Changing a nanobody one residue at a time against RusA

The target is the prophage-encoded Holliday junction resolvase RusA from Agromyces: MSDRWEPIVTFIVPGRPKPKGRPRFTKRGHAYTPQSTRDAEKQVVDLFELAAPLWEPTLEDVRLTLDVCFQHGRVADLDNVAKLISDALNGWAWVDDRQIRKLEVNGFENAGDRAGVVVSFAIYKGES

The starting binder is a nanobody, numbered sequentially along its chain: EVKLVESGGGLVQPGGSLRLSCAASGSISDFYVVGWYRQTPGKQRDLVADILISGTTLYGDSVKGRFTISRDNTKNTVYLQMNSLKPEDTAVYYCYGIGPGNEIYWGQGTQVTVSS

The two are predicted to dock like this:
């Protein structure tokens, strides 16, 4: 018996993979998200919307598969890259991050002009 | 300009097998995703299978366990092995690839007909 997954969309976030930035704090101690992280998350949402127009956030369990391709050097920060993608798509692709039942993240070094993140999103269809 | 050329379609009996090939005129390793869609008349195209740059394979629900996608970078070709074919697999099968700017390249399609 194996789980069945319906693929919904695959798209590419081009350029150097960007990790989720650490929260920053105001002088009064309030946490905020850095502008660079907000910009990167907006890019992910914009690319998702182009790839899956009219998609409404699903309540189904989700499989998210990421191929993280670095231009040169060693693979780094895979978990934080995945966090940026999942945080960006939360509320757009699915309702709540707890729906992510399966997460696969693969790193590639020395991708050259192919630096980027391949994002593949699927929903759970039950056991076969 | 990269061109994708499918081959291997045809008429086959239920339970039979076919192997589709997709040859690229440029380097297939330039694509982040290569795969197959199929379309029956009057319906939206369905994802059949993807192979990602990592080698990860993703399959449509209706074909998982029966179809296998593979890639041979030395021959610049992607394959779709289709086993245990059913009449509902009858469709035009399109090879496709996704490049760095989310450009989608399509082949012209090859007809697969499963009929007794």
């Amino acid at each position: 018996m194996s789980d069945r997954w319906e693929p919904i969309v695959t798209f590419i976030v081009p350029g150097r993979p960007k990790p989720k930035g650490r929260p920053r704090f105001t002088k009064r101690g309030h946490a905020y998200t850095p502008q660079s992280t907000r910009d990167a998350e907006k890019q992910v949402v914009d690319l998702f919307e182009l790839a899956a127009p009219l998609w409404e956030p699903t309540l189904e369990d989700v499989r998210l598969t990421l191929d993280v391709c670095f231009q040169h050097g060693r693979v780094a920060d895979l978990d934080n890259v995945a966090k940026l993608i999942s945080d960006a798509l939360n509320g757009w692709a699915w309702v709540d991050d707890r729906q992510i039942r399966k997460l696969e993240v693969n790193g590639f070094e020395n991708a050259g002009d192919r630096a980027g993140v391949v994002v593949s999103f699927a929903i759970y269809k039950g056991e076969s | 300009e990269v061109k994708l050329v499918e081959s291997g379609g045809g008429l086959v009996q239920p339970g039979g097998s076919l192997r589709l090939s997709c040859a690229a005129s440029g380097s297939i390793s330039d694509f982040y995703v290569v795969g197959w869609y199929r379309q029956t008349p009057g319906k939206q195209r369905d994802l059949v299978a993807d192979i990602l740059i990592s080698g990860t394979t993703l399959y449509g629900d209706s074909v998982k366990g029966r179809f296998t996608i593979s890639r041979d970078n030395t021959k610049n070709t992607v394959y779709l092995q289709m086993n245990s074919l059913k009449p509902e697999d009858t469709a035009v099968y399109y090879c496709y690839g996704i490049g760095p700017g989310n450009e989608i390249y399509w082949g012209q399609g090859t007809q697969v007909t499963v009929s007794s």

All structures and binding outcomes here are computed predictions, and none comes from an experiment.

The first design changes the binder's Y32->I in CDR1. In the starting nanobody, our initial reference, this tyrosine packs against target I12, R114 and V118 and hydrogen-bonds to the backbone of R114 and A115. The modelled interaction gets weaker, and no reliable binding pose emerges. Isoleucine is hydrophobic, but it probably cannot cover the same surface as a flat ring.

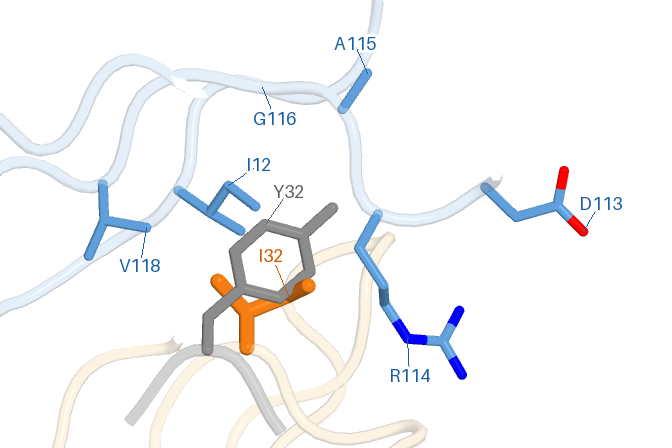
Y32->I, with the old side chain in gray, the new one in orange, and target residues including I12, R114 and V118 in blue. Each close-up shows one of several predicted models, with close polar atoms joined by dashes; the text counts only contacts that most of the models share.

Next comes D50->R in CDR2, where the aspartate only grazes target T10. This makes the modelled interaction much weaker, leaving the binder's placement uncertain. Arginine reverses the charge and adds length, and there may be no room for it against this target strand.

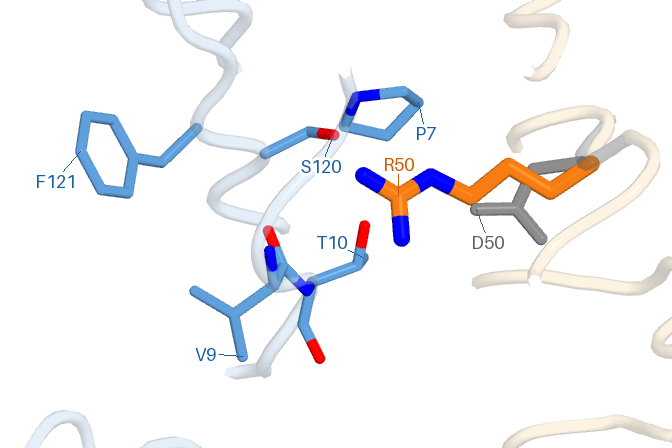
D50->R laid onto the reference pose, near target P7, T10 and S120.

Y32->T returns to the tyrosine lying against target I12, R114 and V118. The result is a weaker modelled interaction with no dependable pose. Threonine keeps a hydroxyl, but is probably too short to replace either the ring's packing or the hydrogen bonds at its tip.

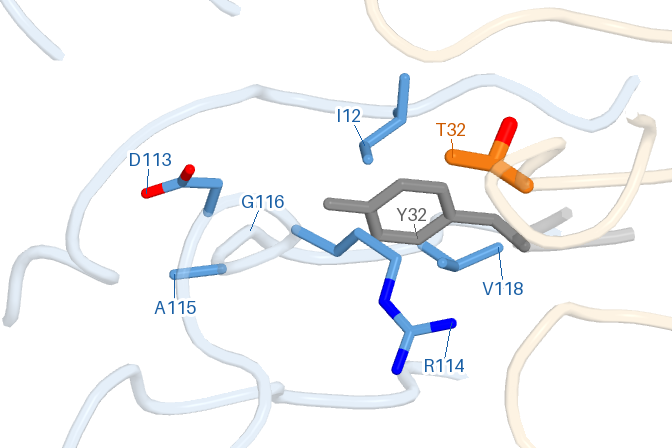
Y32->T beside target I12, R114, A115 and V118.

In CDR2, S54->H replaces a serine that hydrogen-bonds to target D67 through both side chain and backbone, and rests against F108. The modelled interaction weakens sharply, and the complex has no settled arrangement. A small hydroxyl suits a close approach to a carboxylate, whereas an imidazole ring may push the loop away.

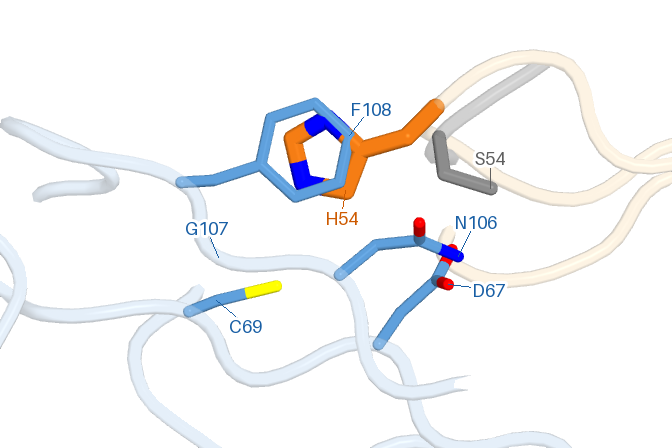
S54->H laid onto the reference pose, near target D67, N106 and F108.

With Y32->H, a different ring takes the tyrosine's place among target I12, R114 and V118. The modelled interaction becomes much weaker, without a trustworthy pose. Histidine is smaller and more polar, which suggests that aromatic character alone does not satisfy this largely nonpolar patch.

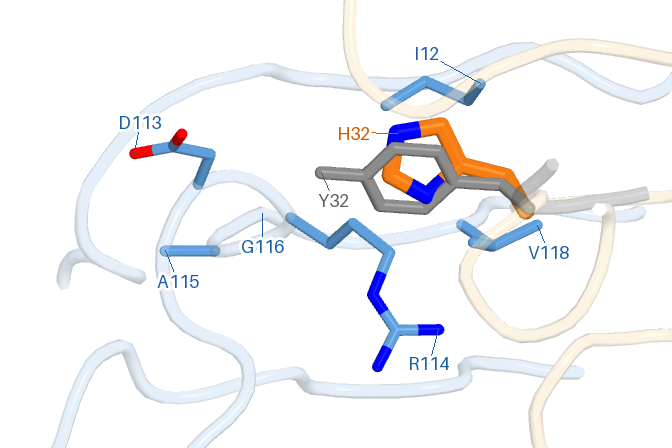
Y32->H laid onto the reference pose, near target I12, R114 and V118.

S54->D exchanges the serine bonded to target D67 for aspartate. A large loss in the modelled interaction follows, and the binder cannot be placed with confidence. The change would set two negative charges side by side and remove a hydrogen-bond donor. Taken with histidine, it suggests that the site prefers something small and neutral.

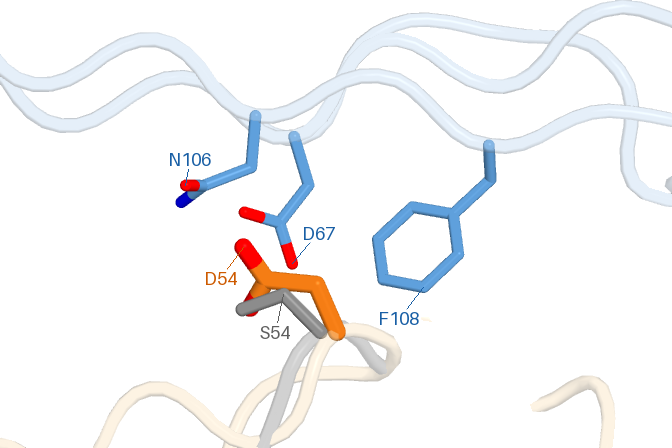
S54->D laid onto the reference pose, near target D67, N106 and F108.

Y59->H alters a CDR2 tyrosine that only brushes target W5 and P7. Here the modelled interaction gets weaker, and the pose is uncertain. Such light contacts do not explain the loss, though the tyrosine might support the binder's own structure.

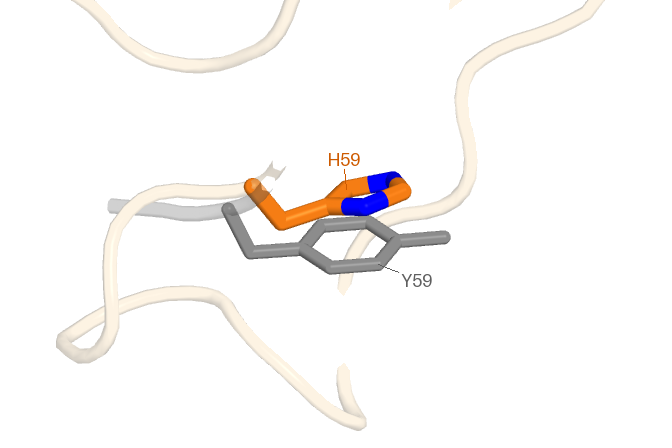
Y59->H, with no target residue close enough to be drawn.

Y32->F removes the hydroxyl from the ring that packs on target I12, R114 and V118 and bonds to the backbone of R114 and A115. The modelled interaction gets stronger, and this design becomes the reference. Phenylalanine gives up those hydrogen bonds but keeps the packing and extends it to A115 and G116. Elsewhere, binder D50 gains a hydrogen bond to target T10. The likely lesson is that a large nonpolar ring matters more here than the hydroxyl, whose bonds may not repay the cost of taking it out of water.

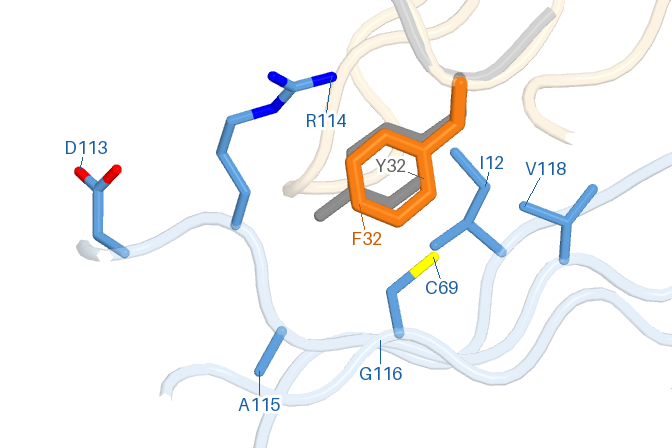
Y32->F among target I12, R114, A115, G116 and V118.

F32->S now replaces the ring that covers target I12, R114, A115, G116 and V118. The modelled interaction is far weaker than in the new reference, and no convincing pose remains. Serine presumably leaves the patch uncovered, consistent with the other smaller residues tried here.

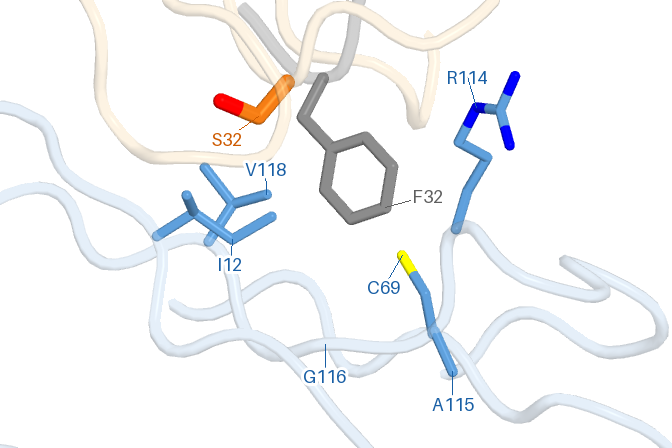
F32->S beside target I12, R114, G116 and V118.

The neighbouring CDR1 change, V33->R, affects a valine packed against target T10. It greatly weakens the modelled interaction and leaves the pose unresolved. A long, charged side chain is probably hard to accommodate where a compact hydrophobic one meets the strand.

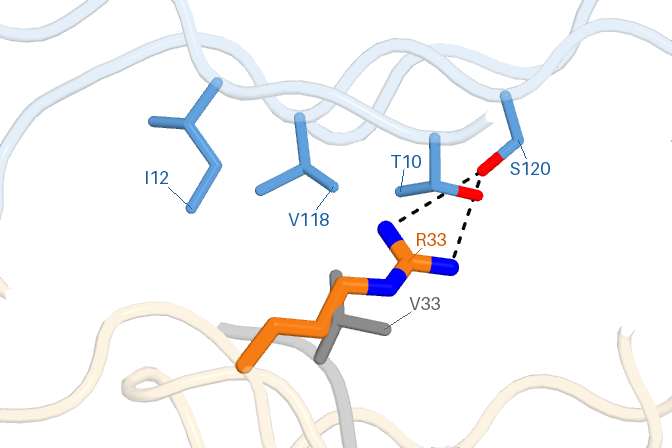
V33->R near target T10, I12, V118 and S120.

In CDR3, I98->V shortens by one carbon an isoleucine that packs on target I12. The modelled interaction gets much weaker. Valine still contacts I12, so the contacts alone do not account for so large an effect. It may fill the space less completely.

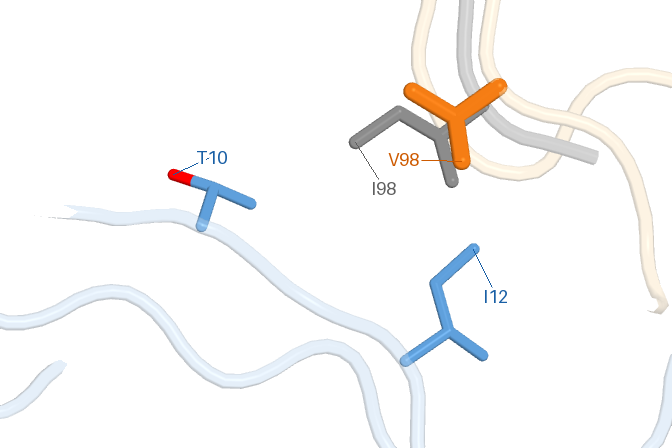
I98->V beside target T10 and I12.

P100->M changes a CDR3 proline that makes only glancing contact with target I12, P14 and R114. The design has a weaker modelled interaction. Methionine does pack on R114, and binder D30 gains a salt bridge to that same arginine. Losing proline's restraint on the loop may outweigh these gains, a reminder that added contacts need not improve a design.

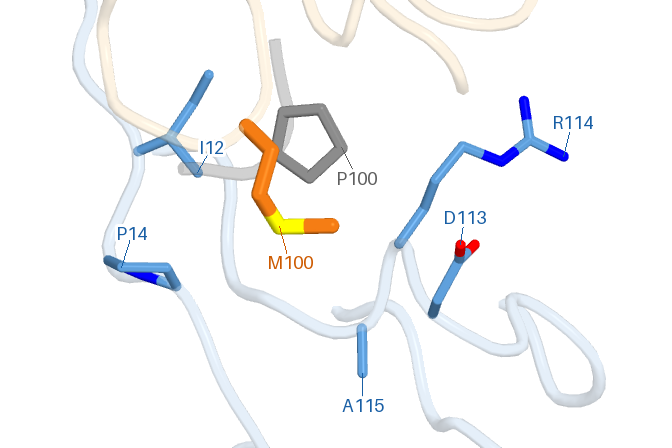
P100->M near target I12, P14 and R114.

T56->K puts lysine in CDR2, where the reference's threonine lightly touches target T65, E104 and N106. The modelled interaction falls off steeply, with no reliable pose. Although E104 offers an opposite charge, lysine may be too long for the space against these strands.

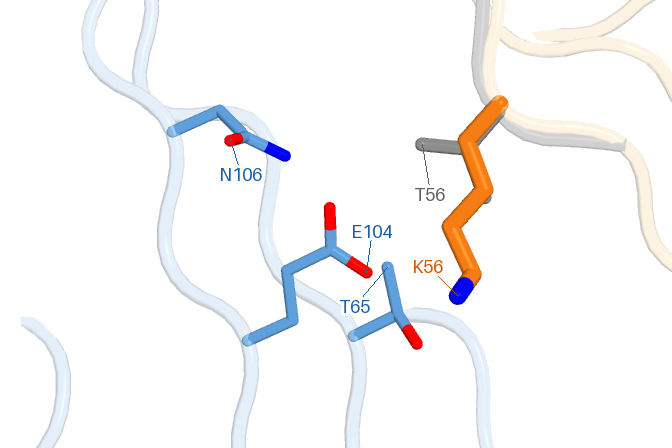
T56->K laid onto the reference pose, near target T65, E104 and N106.

F31->E replaces a CDR1 phenylalanine that just reaches target R114. The modelled interaction gets far weaker, and the binder's position is in doubt. The slight original contact does not explain this. Perhaps the ring helps shape CDR1, or the new charge is repelled by target D113.

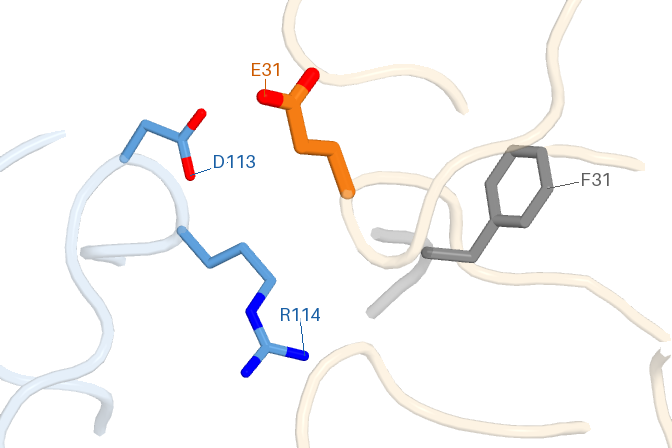
F31->E near target D113 and R114.

I98->M swaps the branched CDR3 side chain on target I12 for an unbranched one. The modelled interaction gets much stronger, and this design becomes the reference. Methionine also packs on I12. Binder D30 gains a salt bridge to target R114, while binder V33 loses its packing on T10 and binder D61 comes close to the like-charged target E6. The salt bridge is unlikely to be the whole explanation, since it also appeared with P100->M. The order of valine, isoleucine and methionine suggests that greater reach, perhaps helped by flexibility, gives a better fit against I12.

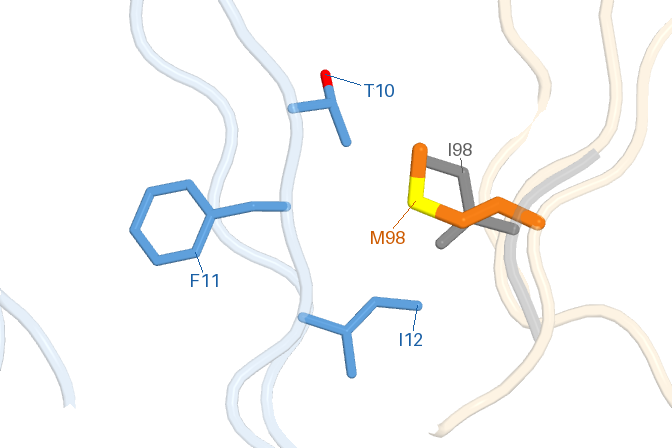
I98->M beside target T10, F11 and I12.

I53->W enlarges a CDR2 residue that packs on target D67 and F108. Compared with the reference, the modelled interaction is much weaker. Tryptophan packs on target C69, A111 and R114 instead, and binder T56 gains a hydrogen bond to D67. However, binder S54 and D30 lose their backbone hydrogen bonds to D67 and R114 respectively, and binder F32 loses contact with G116. The bulky ring seems to find new partners at the cost of unsettling both CDR1 and CDR2.

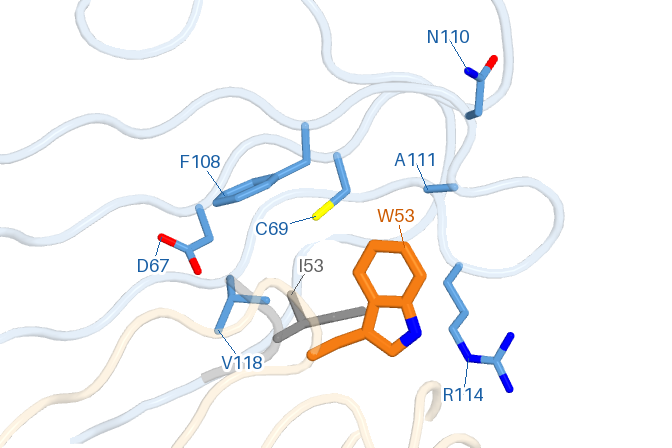
I53->W among target D67, C69, F108, A111 and R114.

L52->A trims the CDR2 leucine lying against target D67 and V118. The modelled interaction weakens. Alanine scarcely reaches D67, and its neighbours adjust: binder I53 now packs on target R114, S54 packs on D67, and T56 hydrogen-bonds to D67. Backbone hydrogen bonds are lost from binder D30 to target R114, from S54 to D67, and from D61 to E6. Leucine probably both covers V118 and holds the loop at a suitable distance from the target.

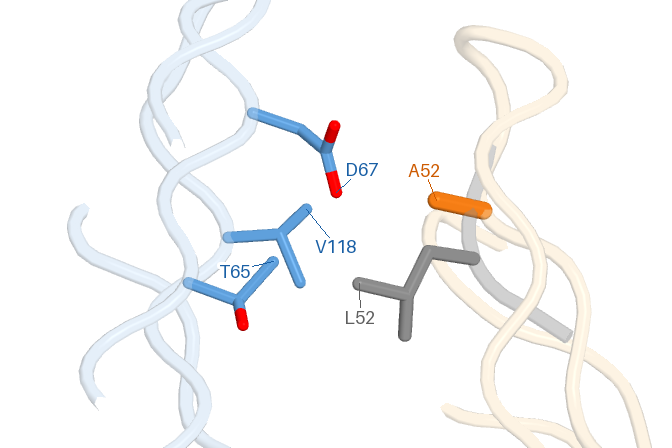
L52->A near target T65, D67 and V118.

The best design overall carries Y32->F and I98->M, with a confidently predicted interface and a much stronger modelled interaction than the starting nanobody: EVKLVESGGGLVQPGGSLRLSCAASGSISDFFVVGWYRQTPGKQRDLVADILISGTTLYGDSVKGRFTISRDNTKNTVYLQMNSLKPEDTAVYYCYGMGPGNEIYWGQGTQVTVSS

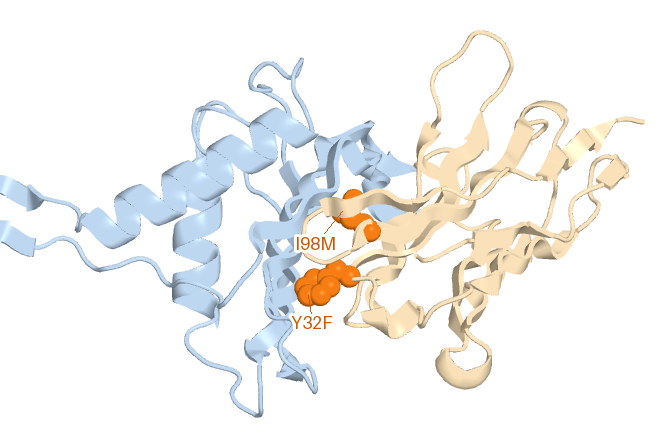
The whole final complex, with the target in pale blue, the binder in pale orange, and the changed side chains at 32 and 98 as orange spheres.

What the predictions favor against this target is close nonpolar packing on the strand residues I12 and V118, with hydrogen bonds around it. Binder position 32 is best served by phenylalanine, which spans I12, C69, V118 and the stretch from R114 to G116. Position 98 favors methionine against I12, a target residue that binder N102 also packs on and engages through a backbone hydrogen bond. In CDR2, the predictions favor leucine at 52, isoleucine at 53 and a small, neutral hydrogen-bond donor at 54, all gathered around target D67, with threonine at 56 bonding to N106.

At the edges of the final model, binder S29, D30 and P100 engage target R114, while framework L47 rests on target P7 and D61 forms a salt bridge with R4. The predictions argue against smaller or more polar residues at 32, shortening 52 or 98, bulk at 53 or 54, and an acid facing D67. They also disfavor long positive side chains at 33, 50 and 56, and advise care with F31, Y59 and P100, whose replacement weakened the modelled interaction even though they had hardly touched the target.